# Designing an antibody against a TonB C-terminal domain-containing protein

The target, a bacterial TonB C-terminal domain-containing protein: MQKVEGPRGNANVAVESQRGGKVGNAAAVVQRMRAGFRNCYQKGLNENPDAQGSVRLTIEVGPGGEVRNVTAVPSGTLPPSVVACVQARARAAQFDPPEGGSAAIVVPVTFVKQ

The starting antibody Fv, numbered sequentially along each chain: VH: QVQLKESGPGLVAPSQSLSITCTVSGFSLTEYVVNWVRQPPGKGLEWLGMILTDGYESYNSALKSRLSISKDNSKSQVFLKMNSLHTDDTARYYCARRHNFVLDYWGQGTTLTVSS VL: DIQMTQSPASLSASVGETVTITCRASGNIYNNLAWYQQKQGKSPQLLVYYASNLADGVPSRFSGSGSGTQYSLKINSLQPEDFGSYYCQHYVESPRTFGGGTKLEIK

Structure prediction before any mutation:
């Protein structure tokens, strides 16, 4: 992990709920995205050093585990570029196929300065 | 100041239902999730469930057939209902606020005794 | 569901000693672990979040560590107010289960 100049940011993530079918590797995939989400936030801190808040992601997963849609709802003072960056990284994820053919995975992403 | 306070019936007979109210102040139920946790006498903490800000309910797998959590955002109240009570349900029942995934403020708890 | 196995179940120690309490998760929890302290007759209080970060106001004699499935809480130089029960909880996903607890008693 590379250190950056200025305020250092961190991201905390968890699977808040799985709606519809169960996805067996949901926690693993979500946790693997954590570093990318932190990098999104770090870029936002370079624009606005006081940026903080959260993004609630709803990740819609299709029958093959592919991400079909990501809804991102921000709170706090995050620049729109952070929200877009987080959303794009979640869109690129691949999950195990959900039981029953579809799932929605709700992932709160909370950003904190260190 | 953030506060949570549980109130319930105290003593209930087996097979009846429990209803406990958590009244909160100092924060909004539209922004923060409240969790329910119980503790039988002399035993550890058991997570019961939570209701998310959008109304989605999540429960302890072993108890979910008997549990119901609801809330009234405008009254700042969260409700726990448990059906078909057993003597094993005797415990202290807590509500707690979740912030950044962890339970940062807890109520004092209310004791339920299930006894004939 | 991820289960938390906490050990020891009880522990006797003297003021001034150092103790360590452990939690093992049945699957990777990616440092999504909290520690709570419960003094006799009182509600639990948060001590540690994200495995190693102290909550506000928690004395520096407390420290959390671990990764993957194995986590520890260490208490250096025990004080009289540290006696009570300690619980870990994971929050990587639901249900957010607690460990069985460790009762720390005065020797």
């Amino acid at each position: 992990m590379q250190k950056v100049e200025g305020p250092r940011g961190n991201a905390n993530v968890a699977v808040e709920s799985q709606r519809g079918g169960k996805v067996g590797n949901a926690a693993a995939v979500v946790q693997r995205m954590r570093a990318g989400f932190r990098n999104c936030y770090q870029k936002g801190l370079n624009e606005n050093p006081d940026a903080q808040g959260s993004v609630r992601l709803t990740i819609e997963v299709g029958p093959g585990g592919e991400v079909r849609n990501v809804t991102a709802v921000p709170s706090g003072t995050l620049p729109p570029s952070v929200v877009a960056c987080v959303q794009a990284r979640a869109r690129a994820a691949q999950f195990d196929p959900p039981e029953g053919g579809s799932a929605a995975i709700v992932v709160p992403v909370t950003f904190v300065k260190q | 100041q953030v506060q949570l306070k549980e109130s319930g019936p105290g003593l209930v007979a087996p097979s009846q239902s429990l209803s406990i109210t958590c009244t909160v102040s100092g924060f909004s139920l539209t922004e923060y999730v409240v969790n329910w946790v119980r503790q039988p006498p002399g035993k550890g903490l058991e997570w019961l469930g939570m209701i998310l800000t959008d109304g989605y309910e999540s429960y302890n797998s072993a108890l979910k057939s008997r549990l119901s959590i609801s809330k009234d955002n405008s009254k700042s109240q969260v409700f726990l209902k448990m059906n078909s009570l057993h003597t094993d349900d005797t415990a202290r029942y807590y509500c707690a606020r979740r912030h950044n995934f962890v339970l940062d403020y807890w109520g004092q708890g209310t004791t339920l005794t299930v006894s004939s | 569901d991820i289960q938390m196995t906490q050990s020891p179940a009880s522990l006797s120690a003297s003021v001034g000693e150092t103790v360590t309490i452990t939690c093992r998760a049945s699957g990777n929890i990616y440092n999504n672990l909290a520690w709570y302290q419960q003094k006799q007759g009182k509600s639990p209080q948060l001590l540690v979040y994200y495995a190693s970060n102290l909550a506000d106001g928690v004395p520096s004699r407390f420290s959390g560590s671990g990764s993957g499935t194995q986590y520890s809480l260490k208490i250096n130089s025990l004080q009289p107010e540290d006696f009570g029960s300690y619980y870990c909880q994971h929050y990587v996903e639901s249900p957010r289960t607690f460990g069985g607890g460790t009762k720390l008693e005065i020797k």

All structures, and all verdicts on whether a change helps or harms binding, are computed rather than measured.

## Candidate 1

Problem: True or false: with heavy D54S, light Y30W and light Y91S, predicted binding falls below that of the starting design, our incumbent.

Solution: True, far below, and no reliable pose emerges. Serine cannot keep heavy D54's salt bridge to target R19. Light Y30 rested against target helix residues A28 and Q31, where tryptophan may fit poorly, while light Y91 only grazed target A14. Any of these changes could be responsible.

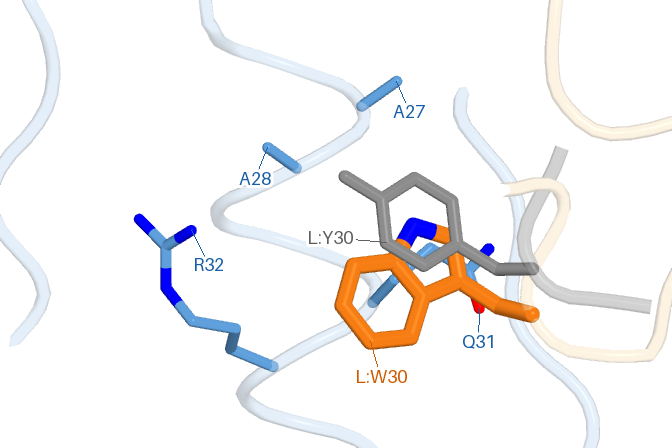
Light Y30W beside target A28 and Q31, with the old side chain gray, the new one orange and target residues blue. Dashes in these pictures mark polar contacts in a single prediction; only those that persist from model to model count as bonds in the text.

## Candidate 2

Problem: Does the variant with light Y50W and Y91W gain or lose predicted affinity?

Solution: It loses affinity. Light Y50, in CDR-L2, packed against target R34 and hydrogen-bonded to it. Tryptophan lacks the hydroxyl and lies against target N12 and V13 instead, while light W91 still only brushes target A14. Losing R34 plausibly outweighs a new bond from light R96 to the target E16 backbone.

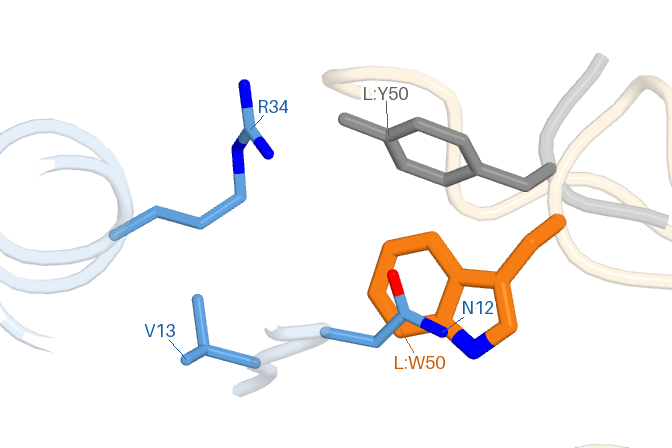
Light Y50W with target N12, V13 and R34.

## Candidate 3

Problem: Would heavy T53K with R98D be a gain or a loss for modelled binding?

Solution: A gain, making this the incumbent. In CDR-H2, heavy T53 had no lasting contact, whereas the longer lysine hydrogen-bonds to target S54 and lies against S75. In CDR-H3, heavy R98D gives up a salt bridge with target E16. Neighbors rearrange too: heavy M50 replaces L52 against E16, and heavy D54 leaves target R19 and meets V73. Neither change can be credited alone.

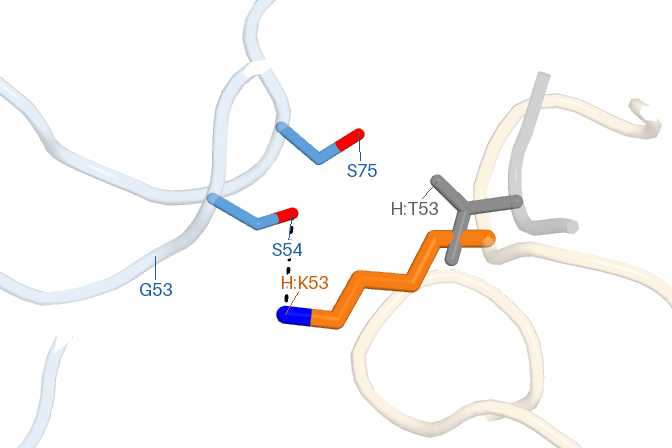
Heavy T53K with target S54 and S75.

## Candidate 4

Problem: After heavy N100Y, light Y30D and light R96S, does predicted binding go down?

Solution: Yes, steeply, leaving the complex without a dependable model. Heavy N100 hydrogen-bonded to target T110, light Y30 covered target A28 and Q31, and light R96 formed a salt bridge with target E16. Altering all these sites together probably removes too much support.

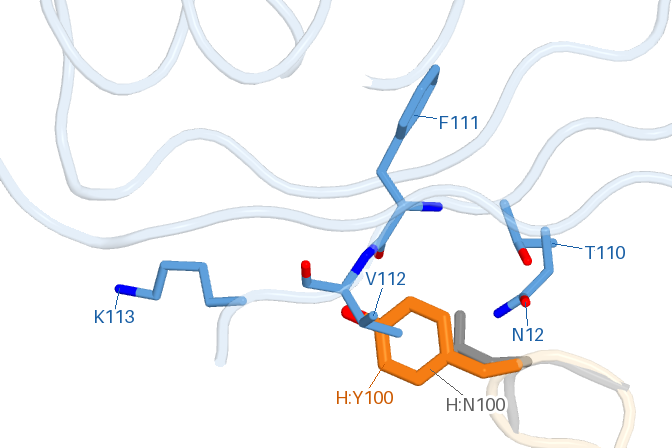
Heavy N100Y near target T110 and V112.

## Candidate 5

Problem: True or false: with light V92W, the antibody is expected to bind less well than the incumbent.

Solution: True, by a wide margin, and its placement becomes uncertain. Light V92, in CDR-L3, forms a backbone-to-backbone hydrogen bond with target V15 and packs against Q31. Tryptophan has the same backbone groups, so the likely problem is bulk keeping the loop from the target strand.

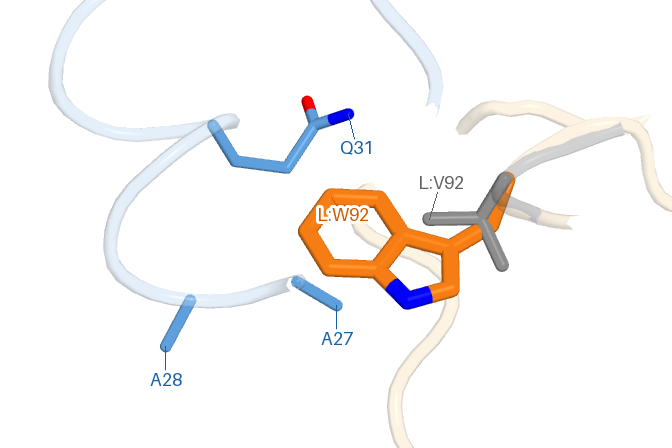
Light V92W near target A27, A28 and Q31.

## Candidate 6

Problem: Tell me whether heavy S58K with light V92L raises or lowers predicted affinity.

Solution: It lowers it greatly, with no trustworthy pose. Heavy S58 offered a short-range hydrogen bond to target E16, which lysine may overshoot. Leucine might crowd target Q31 as tryptophan seemed to, but this pairing cannot separate the effects.

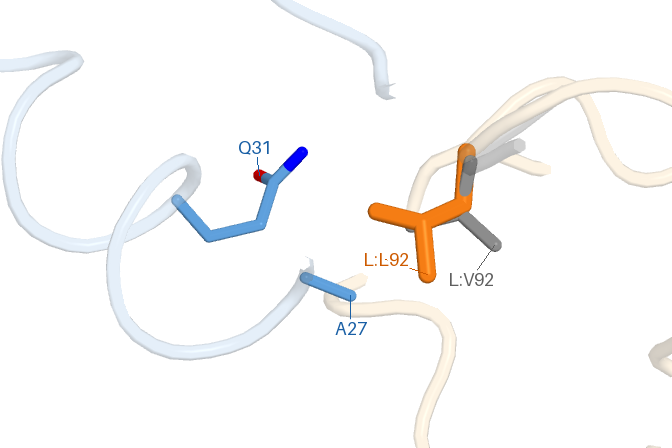
Light V92L near target A27 and Q31.

## Candidate 7

Problem: Would heavy F101I be a gain or a loss for predicted binding?

Solution: A loss. The ring of heavy F101, in CDR-H3, spreads across target strand residues N12, V13, A14, P108 and T110. Isoleucine reaches only E16 and P108, and the antibody shifts, bringing heavy K53 near the like-charged target R56. This patch seems to need a broad, flat group as well as hydrophobicity.

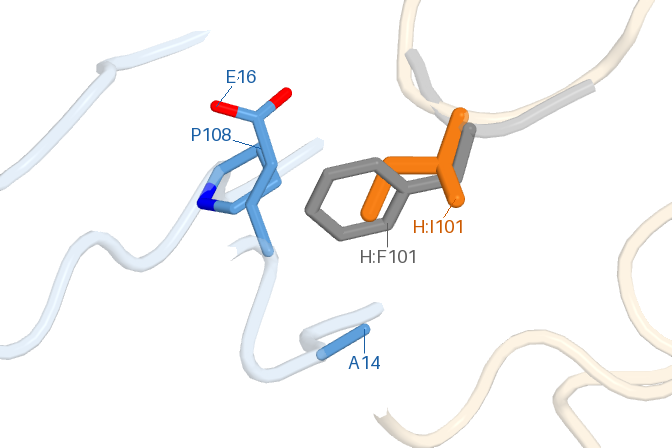
Heavy F101I with target A14, E16 and P108.

## Candidate 8

Problem: After heavy L52E, does modelled binding go down?

Solution: No, it goes up, and this becomes the incumbent. Heavy L52 only skimmed target R56 and P108. Glutamate packs against target E16 despite their like charges, while heavy S58 loses its bond to E16 and light S94 switches to that residue's backbone. These contacts hardly explain the gain, though nearby target R19 and R56 may favor an acid.

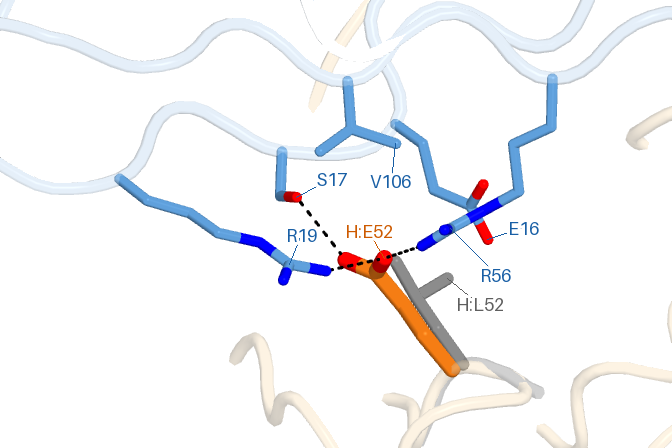
Heavy L52E with target E16, R19 and R56.

## Candidate 9

Problem: True or false: with heavy E52L and light S94A, predicted binding is weaker than the incumbent's.

Solution: True, it is weaker. Leucine still touches target E16, but alanine has no hydroxyl to bond with the E16 backbone. Heavy D54 also loses a salt bridge with target R56. The result fits a preference for glutamate at heavy 52, although either change could contribute.

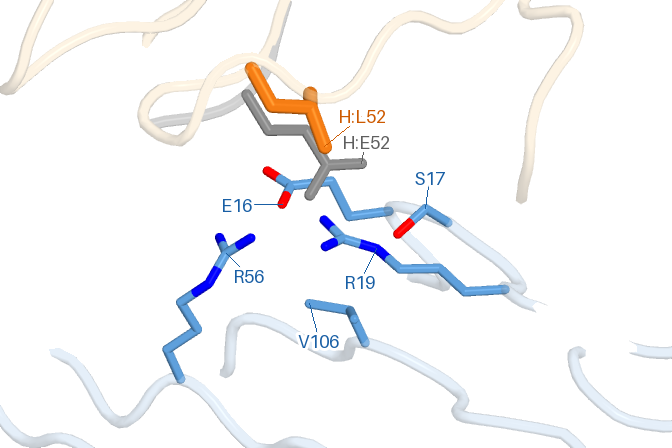
Heavy E52L with target E16, R19 and R56.

## Candidate 10

Problem: Does heavy S58K on its own gain or lose predicted affinity?

Solution: It loses a great deal. Serine now only grazes target E16, and lysine lies against target S17 without forming a salt bridge to E16. A long, positive side chain apparently suits this spot poorly, though the contacts leave the size of the drop unexplained.

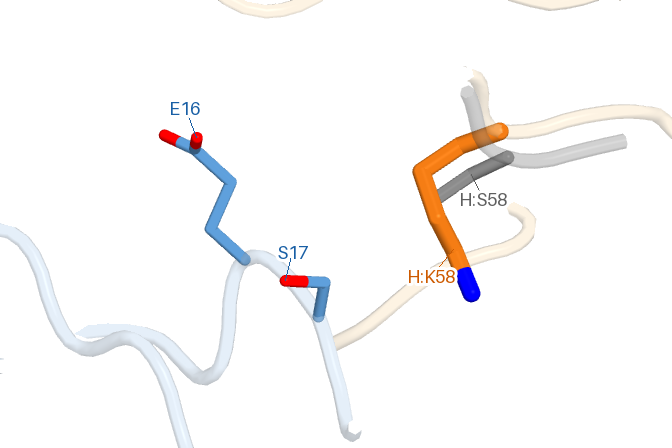
Heavy S58K with target E16 and S17.

## Candidate 11

Problem: Would heavy F101M, light E93I and light S94W add up to a gain or a loss in computed binding?

Solution: A large loss, with a different pose. Heavy M101 meets target R34 instead of the strand patch the ring covered. Light 93 moves from target V15 to N12, and light 94 leaves the E16 backbone for N10 and N12. The new contacts appear to be poor replacements.

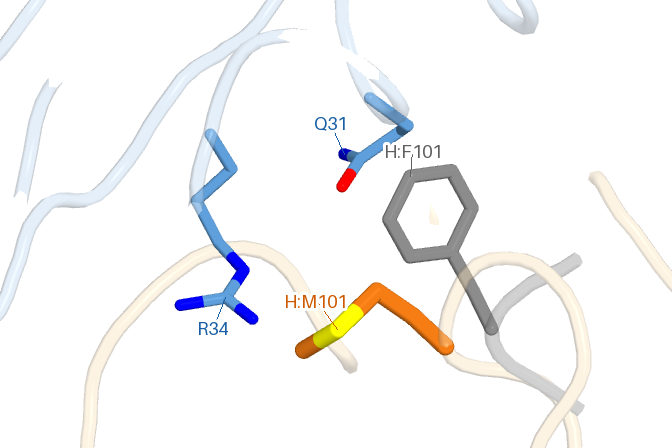
Heavy F101M with target Q31 and R34.

## Candidate 12

Problem: After light Y50H, Y91F and S94D, does predicted binding fall?

Solution: Yes, sharply, and no convincing arrangement is found. Histidine may be too short to copy light Y50's bond with target R34, and aspartate at light 94 would put negative charge beside target E16. Light Y91 had little contact to lose, but the blame cannot be assigned.

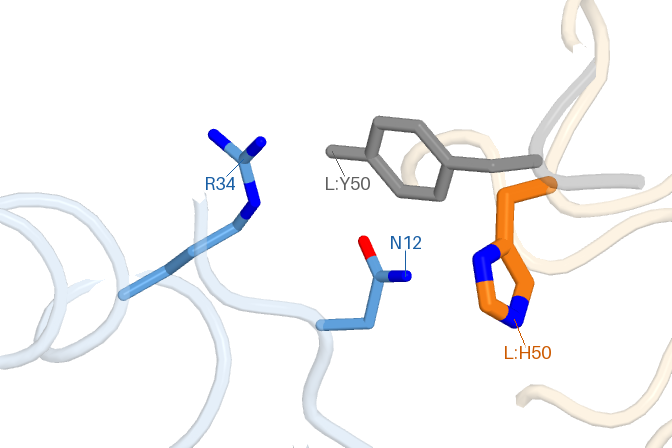
Light Y50H near target N12 and R34.

## Candidate 13

Problem: True or false: with heavy F101Y and light S94P, the antibody is predicted to bind less well.

Solution: True, much less well, and the pose is unresolved. Tyrosine adds a hydroxyl to the ring lying on target A14 and P108. Proline constrains CDR-L3 and removes the serine that bonded to the target E16 backbone. Either could disturb the fit.

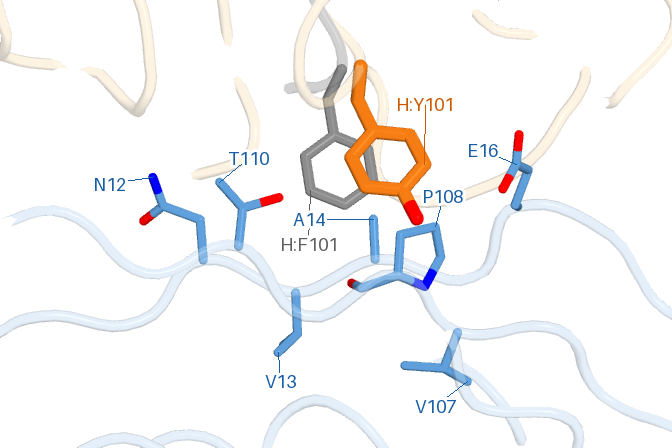
Heavy F101Y near target N12, V13, A14 and P108.

## Candidate 14

Problem: Tell me whether restoring the starting residues through heavy E52L and K53T raises or lowers expected affinity.

Solution: It lowers it. Leucine leaves target E16 and just brushes R56, while heavy S58 and light S94 bond to E16 without rescuing the result. Heavy K53 no longer had a persistent contact and threonine merely skims target S75, so the lost glutamate is the likelier cause.

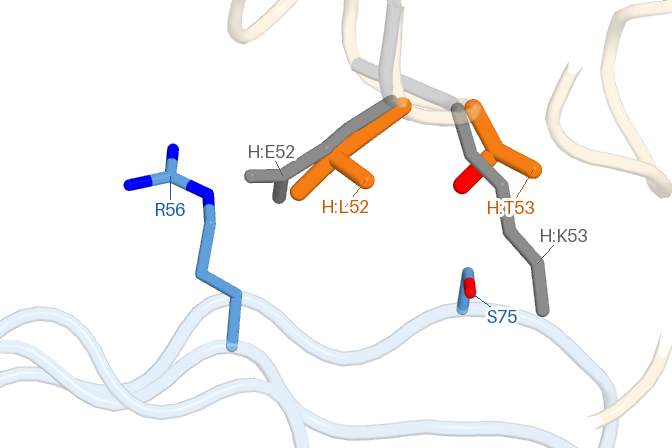
Heavy E52L and K53T with target R56 and S75.

## Candidate 15

Problem: Would heavy Y56D be a gain or a loss for modelled binding?

Solution: A large loss. Heavy Y56, in CDR-H2, lay against target S17. Aspartate instead forms a salt bridge with target R56, which apparently cannot make up for the ring's packing.

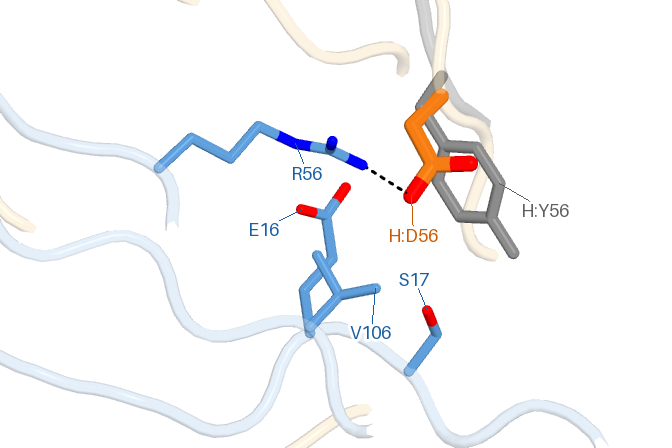
Heavy Y56D with target S17 and R56.

## Candidate 16

Problem: After heavy Y56L, does predicted binding go down?

Solution: Yes, though less than with aspartate. Leucine packs against target R56 instead of S17. Together, the two variants suggest that nonpolar bulk helps here and that tyrosine's flat ring supplies it better.

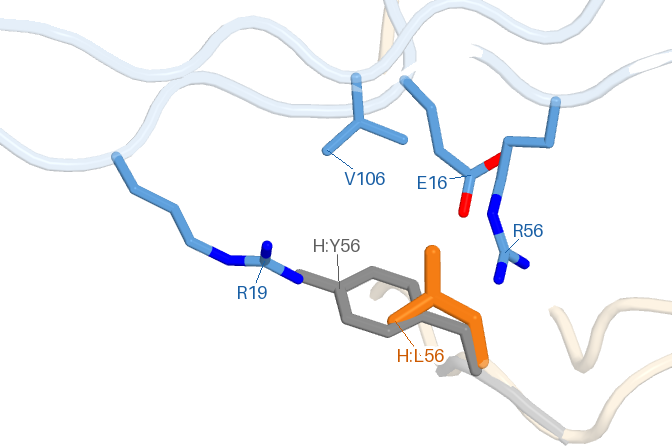
Heavy Y56L with target E16, R19 and R56.

## Candidate 17

Problem: True or false: with heavy V33I, heavy S58N and light N53K, predicted binding is weaker than the incumbent's.

Solution: False; it is stronger, and the changes are kept. Heavy N58 hydrogen-bonds to the backbone of target E16, a residue serine only grazed. Heavy I33 and light K53 lightly touch target E16 and Q114 respectively, where their predecessors had no stable contact, while heavy N100 loses its bond to target T110. The asparagine's modest reach and neutral amide may explain the gain, but it is not tested alone.

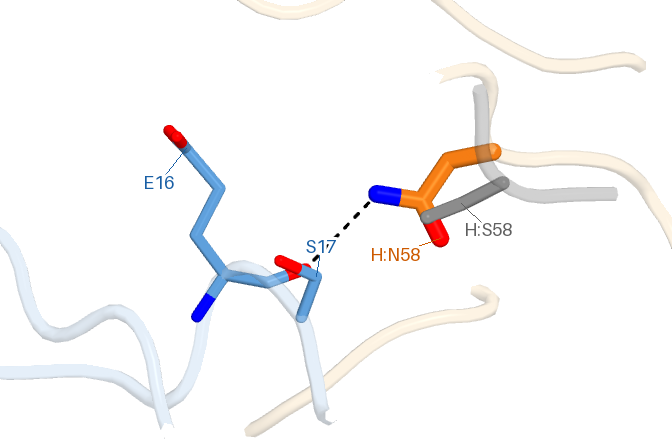
Heavy S58N with target E16 and S17.

## What the target wants

Candidate 17 is the best design overall, with a confidently modelled interface and far better predicted binding than the start. It carries heavy V33I, L52E, T53K, S58N and R98D, plus light N53K.

Its sequence: VH: QVQLKESGPGLVAPSQSLSITCTVSGFSLTEYIVNWVRQPPGKGLEWLGMIEKDGYENYNSALKSRLSISKDNSKSQVFLKMNSLHTDDTARYYCARDHNFVLDYWGQGTTLTVSS VL: DIQMTQSPASLSASVGETVTITCRASGNIYNNLAWYQQKQGKSPQLLVYYASKLADGVPSRFSGSGSGTQYSLKINSLQPEDFGSYYCQHYVESPRTFGGGTKLEIK

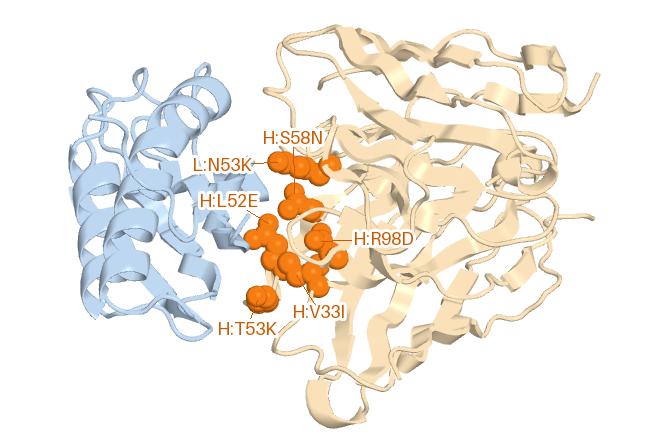
The final complex, with the target pale blue, the antibody pale orange and side chains that differ from the start as orange spheres.

The predictions favor aromatic rings against the target's strands: phenylalanine at heavy 101 over N12, V13, A14, P108 and T110, and tyrosine at heavy 56 over S17 and R19. They also favor acids at heavy 52 and 54, which both form salt bridges with target R19 and R56 in the final model.

The exposed target backbone appears to want compact partners, with light V92 bonding to V15, and light S94 and heavy N58 to E16. On the target helix, light Y30 covers A28 and Q31 and light Y50 bonds to R34, although changes to these tyrosines are only tried in combination.

The clearest things to avoid, by these predictions, are tryptophan at light 92, lysine at heavy 58, and giving up the ring at heavy 56 or 101, even in exchange for a salt bridge at heavy 56.